# Mutating a nanobody against a Litorivivens transcriptional regulator

The target is a transcriptional regulator with an XRE-family HTH domain, from Litorivivens.

Target sequence: MNQKVKATKSERAAVVAEAVLETAHLLGMKDKTLAEVLGLSPGMVSNLRHGKAELEEGKHPFEMAVALIRIYRSLAGIVGLQEKHLRGWFNAHNADLGAVPAELVRKPQGLFTTLTYLDSHRAII

Starting nanobody, numbered sequentially along the chain: EVQLVESGGGLVQTGDSLRLSCAASGSDISNYLVAWFRQAPGKQRELVARVSSIGIKVYADFAKVRFTISRDTAKQTVYLQMSSLRPEDTAVYYCAVLTYSYTYWGQGTQVTVSS

Modelled complex:
């Protein structure tokens, strides 16, 4: 009989770190840009990728990571899971937002504006 | 619910290689973070290696050179290739699927490395 156990704080942090790195990959985001989104140095993003650092729950970089992951999830619910469609939307000028989403997410205000926009347009299904 | 079954453990000599397998069933694990942990007698369970759905791999320092994690999505199976085994590698090895809310553990497979 296998065990299903509540994730520890460290396990949750590892899952969020891996999820945000995967999100960045799927959206075509380079490590330098991801570092800016998270408020980290590019070296720290490299450390996260190689397991030499952890995101800390309740801190700014963790919260930005969760927001970016949520943007991906909401976007995928609208345009599907194909990288072409995800990257196409993310890198194109959006008339409703008045900006390119990939540029907006580099600052906290733009990141949460993008998330709110996508959440309001998700789940038409 | 994910069900995990490890296999491939056993008694081997120092310097031998061994390949552990973890078969997953009950749910598709293709999009989940998967990992191998180990626990030696009297010690805490420790990460050996993990691999993301897009192939990002992280290894513990003791495993970086000698062990390789991989996954075969078509077979829903996770592997740990261990080489140059040492007595210090003696432990129960566990397969795990990590999600934000829960970690799913297999039953473990014993690896014993004799001098």
């Amino acid at each position: 009989m296998n065990q299903k156990v509540k994730a520890t704080k460290s396990e949750r942090a590892a899952v969020v770190a891996e999820a945000v790195l995967e999100t960045a990959h799927l959206l075509g985001m380079k490590d330098k840009t991801l570092a800016e989104v998270l408020g980290l140095s590019p070296g720290m993003v490299s450390n996260l990728r190689h397991g030499k650092a952890e995101l800390e729950e309740g801190k700014h970089p963790f919260e930005m990571a969760v927001a970016l992951i949520r943007i991906y999830r909401s976007l995928a619910g609208i345009v599907g899971l194909q990288e072409k469609h995800l990257r196409g939307w993310f890198n194109a000028h959006n008339a409703d937002l008045g900006a390119v989403p990939a540029e907006l997410v580099r600052k906290p205000q733009g990141l949460f504006t993008t998330l709110t926009y996508l959440d309001s347009h998700r789940a038409i299904i | 619910e994910v069900q995990l079954v490890e296999s491939g453990g056993g008694l081997v000599q120092t310097g031998d290689s061994l390949r552990l397998s973890c078969a997953a069933s009950g749910s598709d694990i293709s999009n989940y973070l998967v990992a191998w942990f180990r626990q030696a007698p009297g010690k805490q369970r420790e990460l050996v290696a993990r691999v993301s759905s897009i192939g990002i791999k992280v290894y513990a320092d003791f495993a970086k050179v000698r062990f390789t994690i991989s996954r075969d999505t078509a077979k829903q199976t996770v592997y740990l290739q261990m080489s140059s085994l040492r007595p210090e590698d003696t432990a129960v090895y566990y397969c795990a699927v990590l999600t934000y809310s829960y970690t799913y553990w297999g039953q473990g497979t014993q690896v014993t490395v004799s001098s």

Every structure and outcome here comes from a computed prediction of the complex, not from an experiment.

## Step 1: Y102->Q, Y104->E

In the nanobody's CDR3, Y102 lies along target K4, V5 and K6, and Y104 rests against K4. Mutating both makes predicted binding far weaker than for the starting design, which remains the reference. No reliable pose emerges. Losing both rings probably strips away surface that covers the lysines' aliphatic stems.

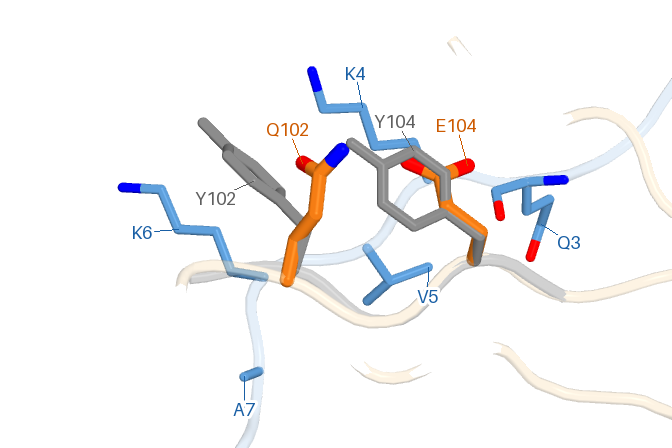
Y102->Q and Y104->E overlaid on the reference pose near target K4, V5 and K6, with old side chains gray, new ones orange and target residues blue. The close-ups each come from a single predicted structure, whose polar contacts are dashed; the discussion ignores those that don't recur across predictions.

## Step 2: Y100->F

CDR3 residue Y100 leans on target R12 and V16. Predicted affinity is essentially unchanged, so the mutation is not kept. Phenylalanine holds the same contacts, suggesting that the hydroxyl is dispensable. Binder S52 and S53 gain contacts with target E22, to no evident benefit.

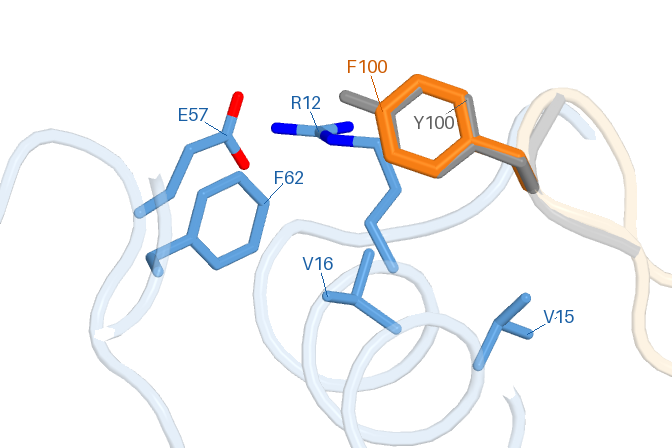
Y100->F beside target R12, V15 and V16.

## Step 3: I54->V

In CDR2, I54 touches E22 and H25 on a target helix. The modelled interface is about as good with valine, and the reference stands. V54 reaches E22 but not H25, while binder R50 meets target A14, so the trade may be roughly even.

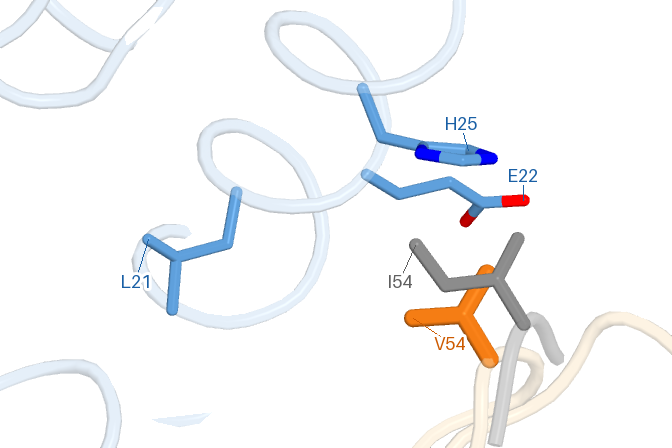
I54->V near target L21, E22 and H25.

## Step 4: S101->M

S101 in CDR3 forms a main-chain hydrogen bond with target A7. The calculation is indifferent to the mutation, and serine stays. M101 makes the same bond, which requires no particular side chain.

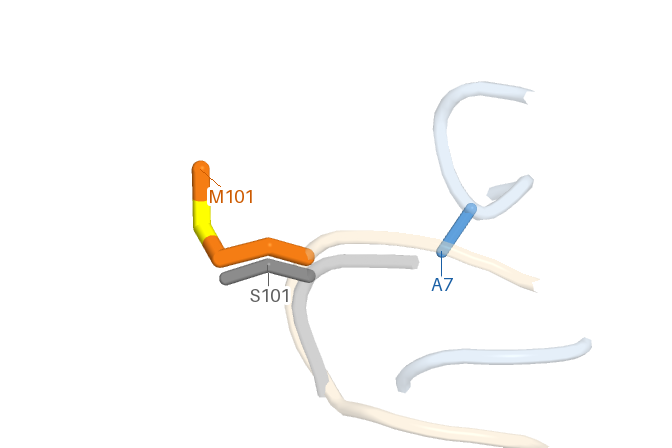
S101->M next to target A7.

## Step 5: S53->R, I54->M

In CDR2, S53 hydrogen-bonds to target E22, and I54 contacts E22 and H25. The modelled interaction gets stronger, making this the new reference. R53 forms a salt bridge with E22, and M54 retains both neighbors. The charge pair is the likelier explanation, though neither mutation is tested alone.

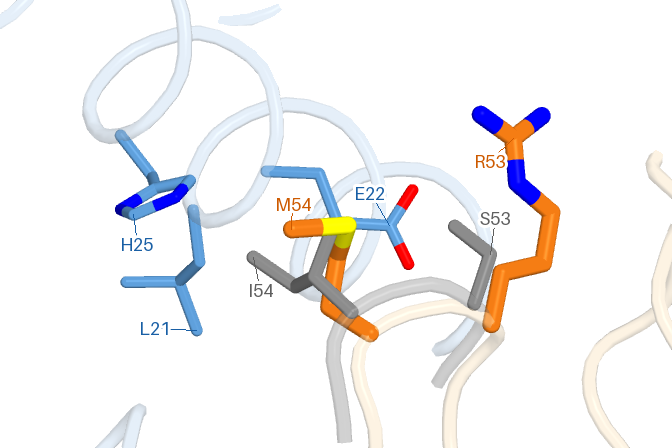
S53->R and I54->M with target L21, E22 and H25.

## Step 6: L33->R, T99->D

L33 in CDR1 sits against target V15 and E18, while T99 in CDR3 only grazes A7 and V15. Predicted affinity decreases sharply, and the pair is dropped. The model cannot place the nanobody with confidence. Two new charges near nonpolar V15 may be costly to bury.

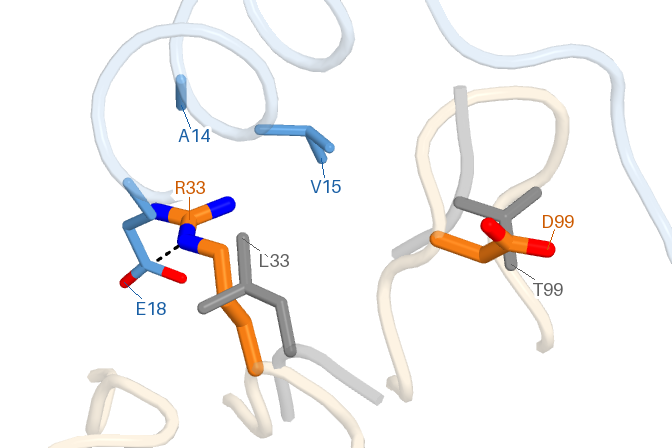
L33->R and T99->D by target A14, V15 and E18.

## Step 7: I56->Y, L98->K

Both old residues make marginal contact, CDR2's I56 with target E18 and R49, and CDR3's L98 with V15. This variant is heavily disfavored by the calculation and is discarded. With no dependable pose, I can only suspect crowding by the tyrosine or a poorly accommodated lysine charge.

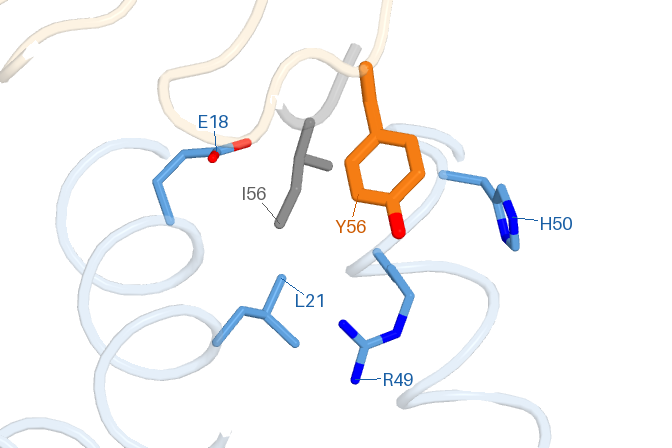
I56->Y among target E18, L21, R49 and H50.

## Step 8: L33->P, Y104->R

Binder L33 covers target V15 and E18, and Y104 lies against K4. The modelled interface deteriorates badly, so the reference holds. The binding mode becomes uncertain. Proline could distort CDR1, and arginine would bring a like charge to K4; either might be responsible.

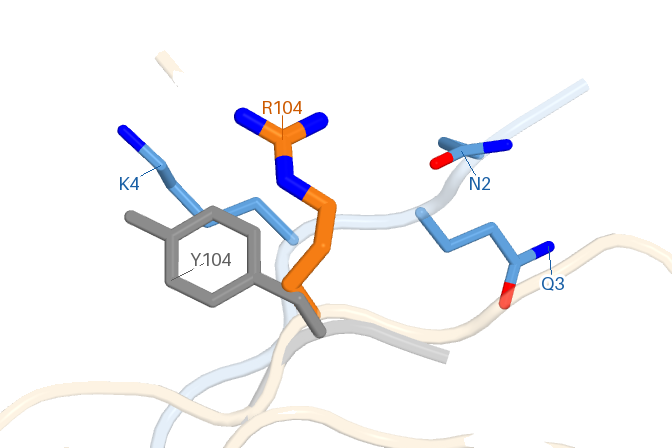
Y104->R near target N2, Q3 and K4.

## Step 9: L98->R, S101->A, T103->I, Y104->H

In CDR3, L98 brushes target V15, S101 bonds to A7's backbone, and Y104 contacts K4. T103 pairs with V5's backbone and hydrogen-bonds to E11. Predicted binding is much weaker, and none of the mutations is kept. No convincing complex is found. Isoleucine cannot make the side-chain bond to E11, but that is only one possible cause.

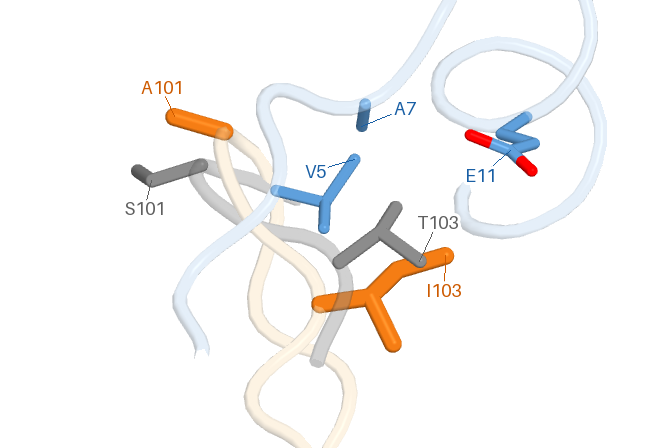
T103->I and S101->A alongside target V5, A7 and E11.

## Step 10: V58->I, Y100->F, S101->D, Y104->F

V58 in CDR2 touches target G51. In CDR3, Y100 meets R12 and V16, S101 bonds to A7's backbone, and Y104 meets K4. Predicted affinity increases, and all four mutations enter the reference.

I58 now reaches target H50 as well as G51, while the other three preserve their contacts. The extra packing may help, as may an acidic D101 near the target's lysine-rich N-terminus, although it forms no salt bridge. Y100->F made no difference alone, and the gain cannot be assigned to one mutation.

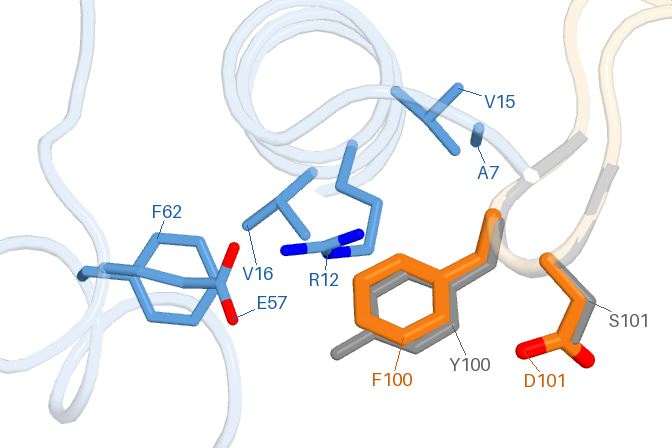
Y100->F and S101->D with target A7, R12, V15 and V16.

## Step 11: L33->V

Binder L33 again starts against target V15 and E18. With valine the modelled interaction gets weaker, so leucine stays. V33 keeps E18 but loses V15, which suggests that this position needs enough nonpolar reach to meet the target's valine.

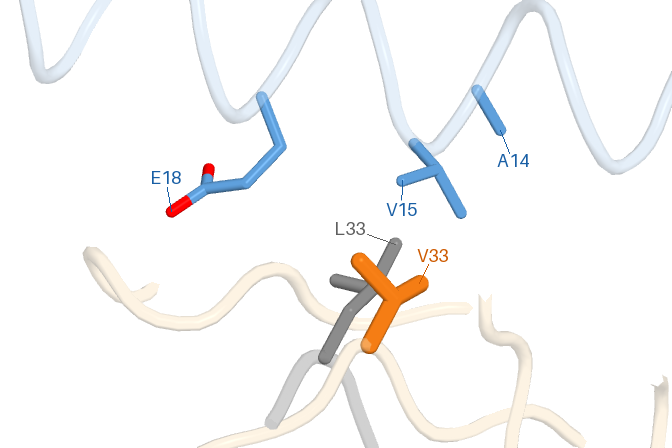
L33->V facing target A14, V15 and E18.

## Step 12: I56->S

In the current reference, CDR2's I56 rests against target R49. The mutation is favored by the calculation and is carried forward. S56 gives up R49 and only skims E18. Elsewhere, binder R50 settles against target E18, and framework Q107 hydrogen-bonds to the backbone of target M1. Removing bulk may let the nanobody seat better, since serine itself adds little contact.

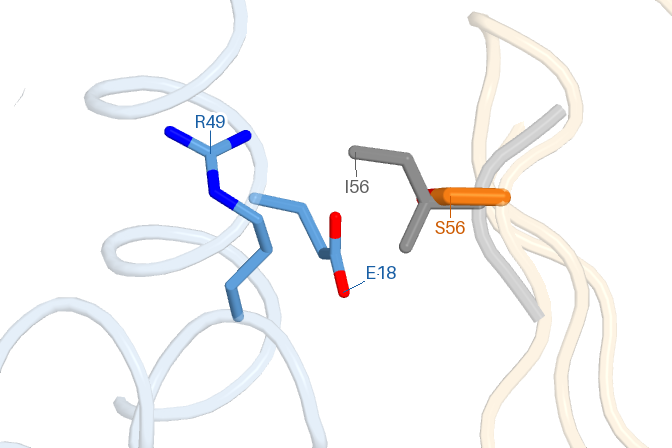
I56->S with target E18 and R49.

## Step 13: Y102->H

Binder Y102 spans target K4, V5 and K6. Predicted binding hardly moves, and tyrosine is retained. H102 keeps K4 and V5 but misses K6, so a smaller ring appears sufficient.

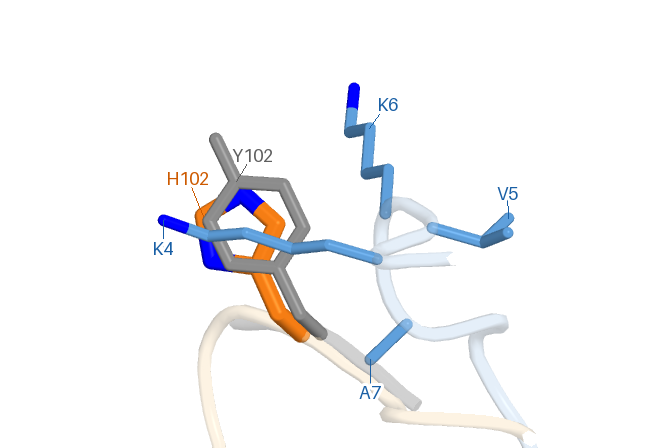
Y102->H along target K4, V5, K6 and A7.

## Step 14: M54->P, T103->N

Binder M54 contacts target E22 and H25, while T103 hydrogen-bonds to E11 and the V5 backbone. The modelled interface deteriorates markedly, and the reference is unchanged.

N103 keeps both bonds and adds contact with A7, whereas P54 loses H25. Framework R45 gains a salt bridge with target E11, but binder L33, S52 and L98 lose their packing against target A14, E18 and E11, respectively. Valine at 54 lost H25 harmlessly, so this wider loosening, which either mutation could cause, is the more plausible reason.

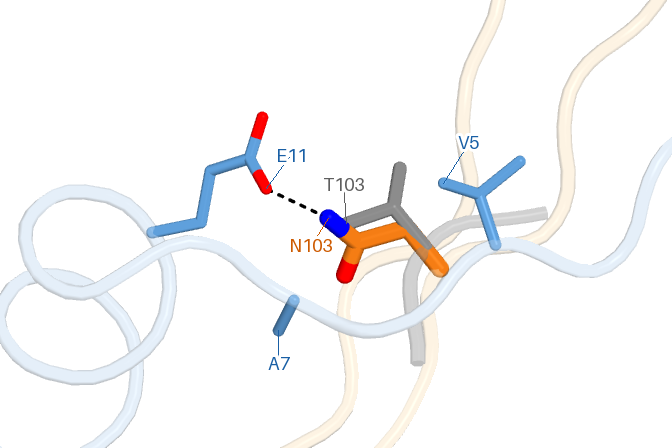
T103->N beside target V5, A7 and E11.

## Step 15: S52->N, R53->I, S56->T, L98->I

In CDR2, S52 contacts target E18, S56 grazes it, and R53 forms its salt bridge with E22. CDR3's L98 now lies against E11. Predicted affinity decreases steeply, and the set is dropped. The pose is no longer well defined. Isoleucine cannot pair with E22's charge, though the other mutations may also contribute.

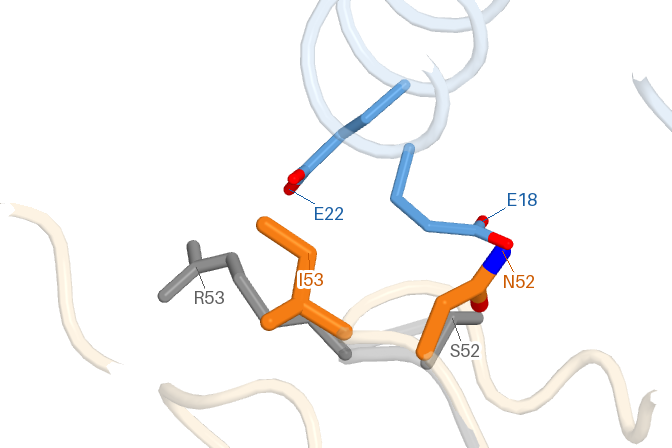
R53->I and S52->N overlaid on the reference pose near target E18 and E22.

## Step 16: F104->Y

Binder F104 rests against target K4. Restoring tyrosine leaves the modelled interaction about level, so phenylalanine stays. Y104 also contacts K4, implying that either ring serves. Binder Q107 loses its hydrogen bond to target M1, apparently at little cost.

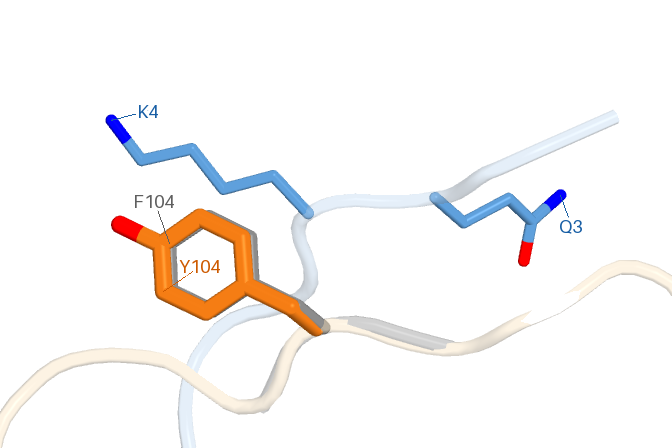
F104->Y near target Q3 and K4.

## What this target wants from a binder

The best design is the reference from step 12, carrying S53->R, I54->M, I56->S, V58->I, Y100->F, S101->D and Y104->F. Its modelled interface is confident, and its predicted binding is far stronger than at the start.

Final nanobody: EVQLVESGGGLVQTGDSLRLSCAASGSDISNYLVAWFRQAPGKQRELVARVSRMGSKIYADFAKVRFTISRDTAKQTVYLQMSSLRPEDTAVYYCAVLTFDYTFWGQGTQVTVSS

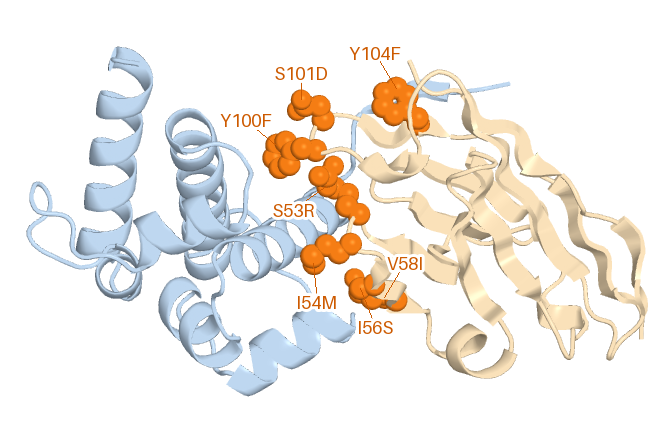
The final complex, with the target pale blue, the nanobody pale orange and side chains that differ from the start as orange spheres.

Along the target's N-terminal strand and adjoining loop, the predictions favor backbone pairing, with binder D101, T103 and W105 bonding to target A7, V5 and Q3. Position 101 accepts varied side chains, while 103 is best left as threonine, which also bonds to target E11. Rings suit the flanking positions: tyrosine or histidine at 102, and phenylalanine or tyrosine at 104, both against target K4.

On the target's helical face, the predictions favor an aromatic ring at binder position 100 against R12 and V16, and leucine at 33 to reach V15. Binder R50 and R53 complement target E18 and E22 with salt bridges. The best design also has methionine at 54 against target H25, isoleucine at 58 against H50 and G51, and a small serine at 56.

The calculations argue against shortening L33 or restoring bulk at 56. Charges at 33, 98, 99 or 104, prolines at 33 or 54, and replacements of T103 or R53 all appear in strongly disfavored variants. Each came with other mutations, so treat them as warnings whose individual costs are unknown.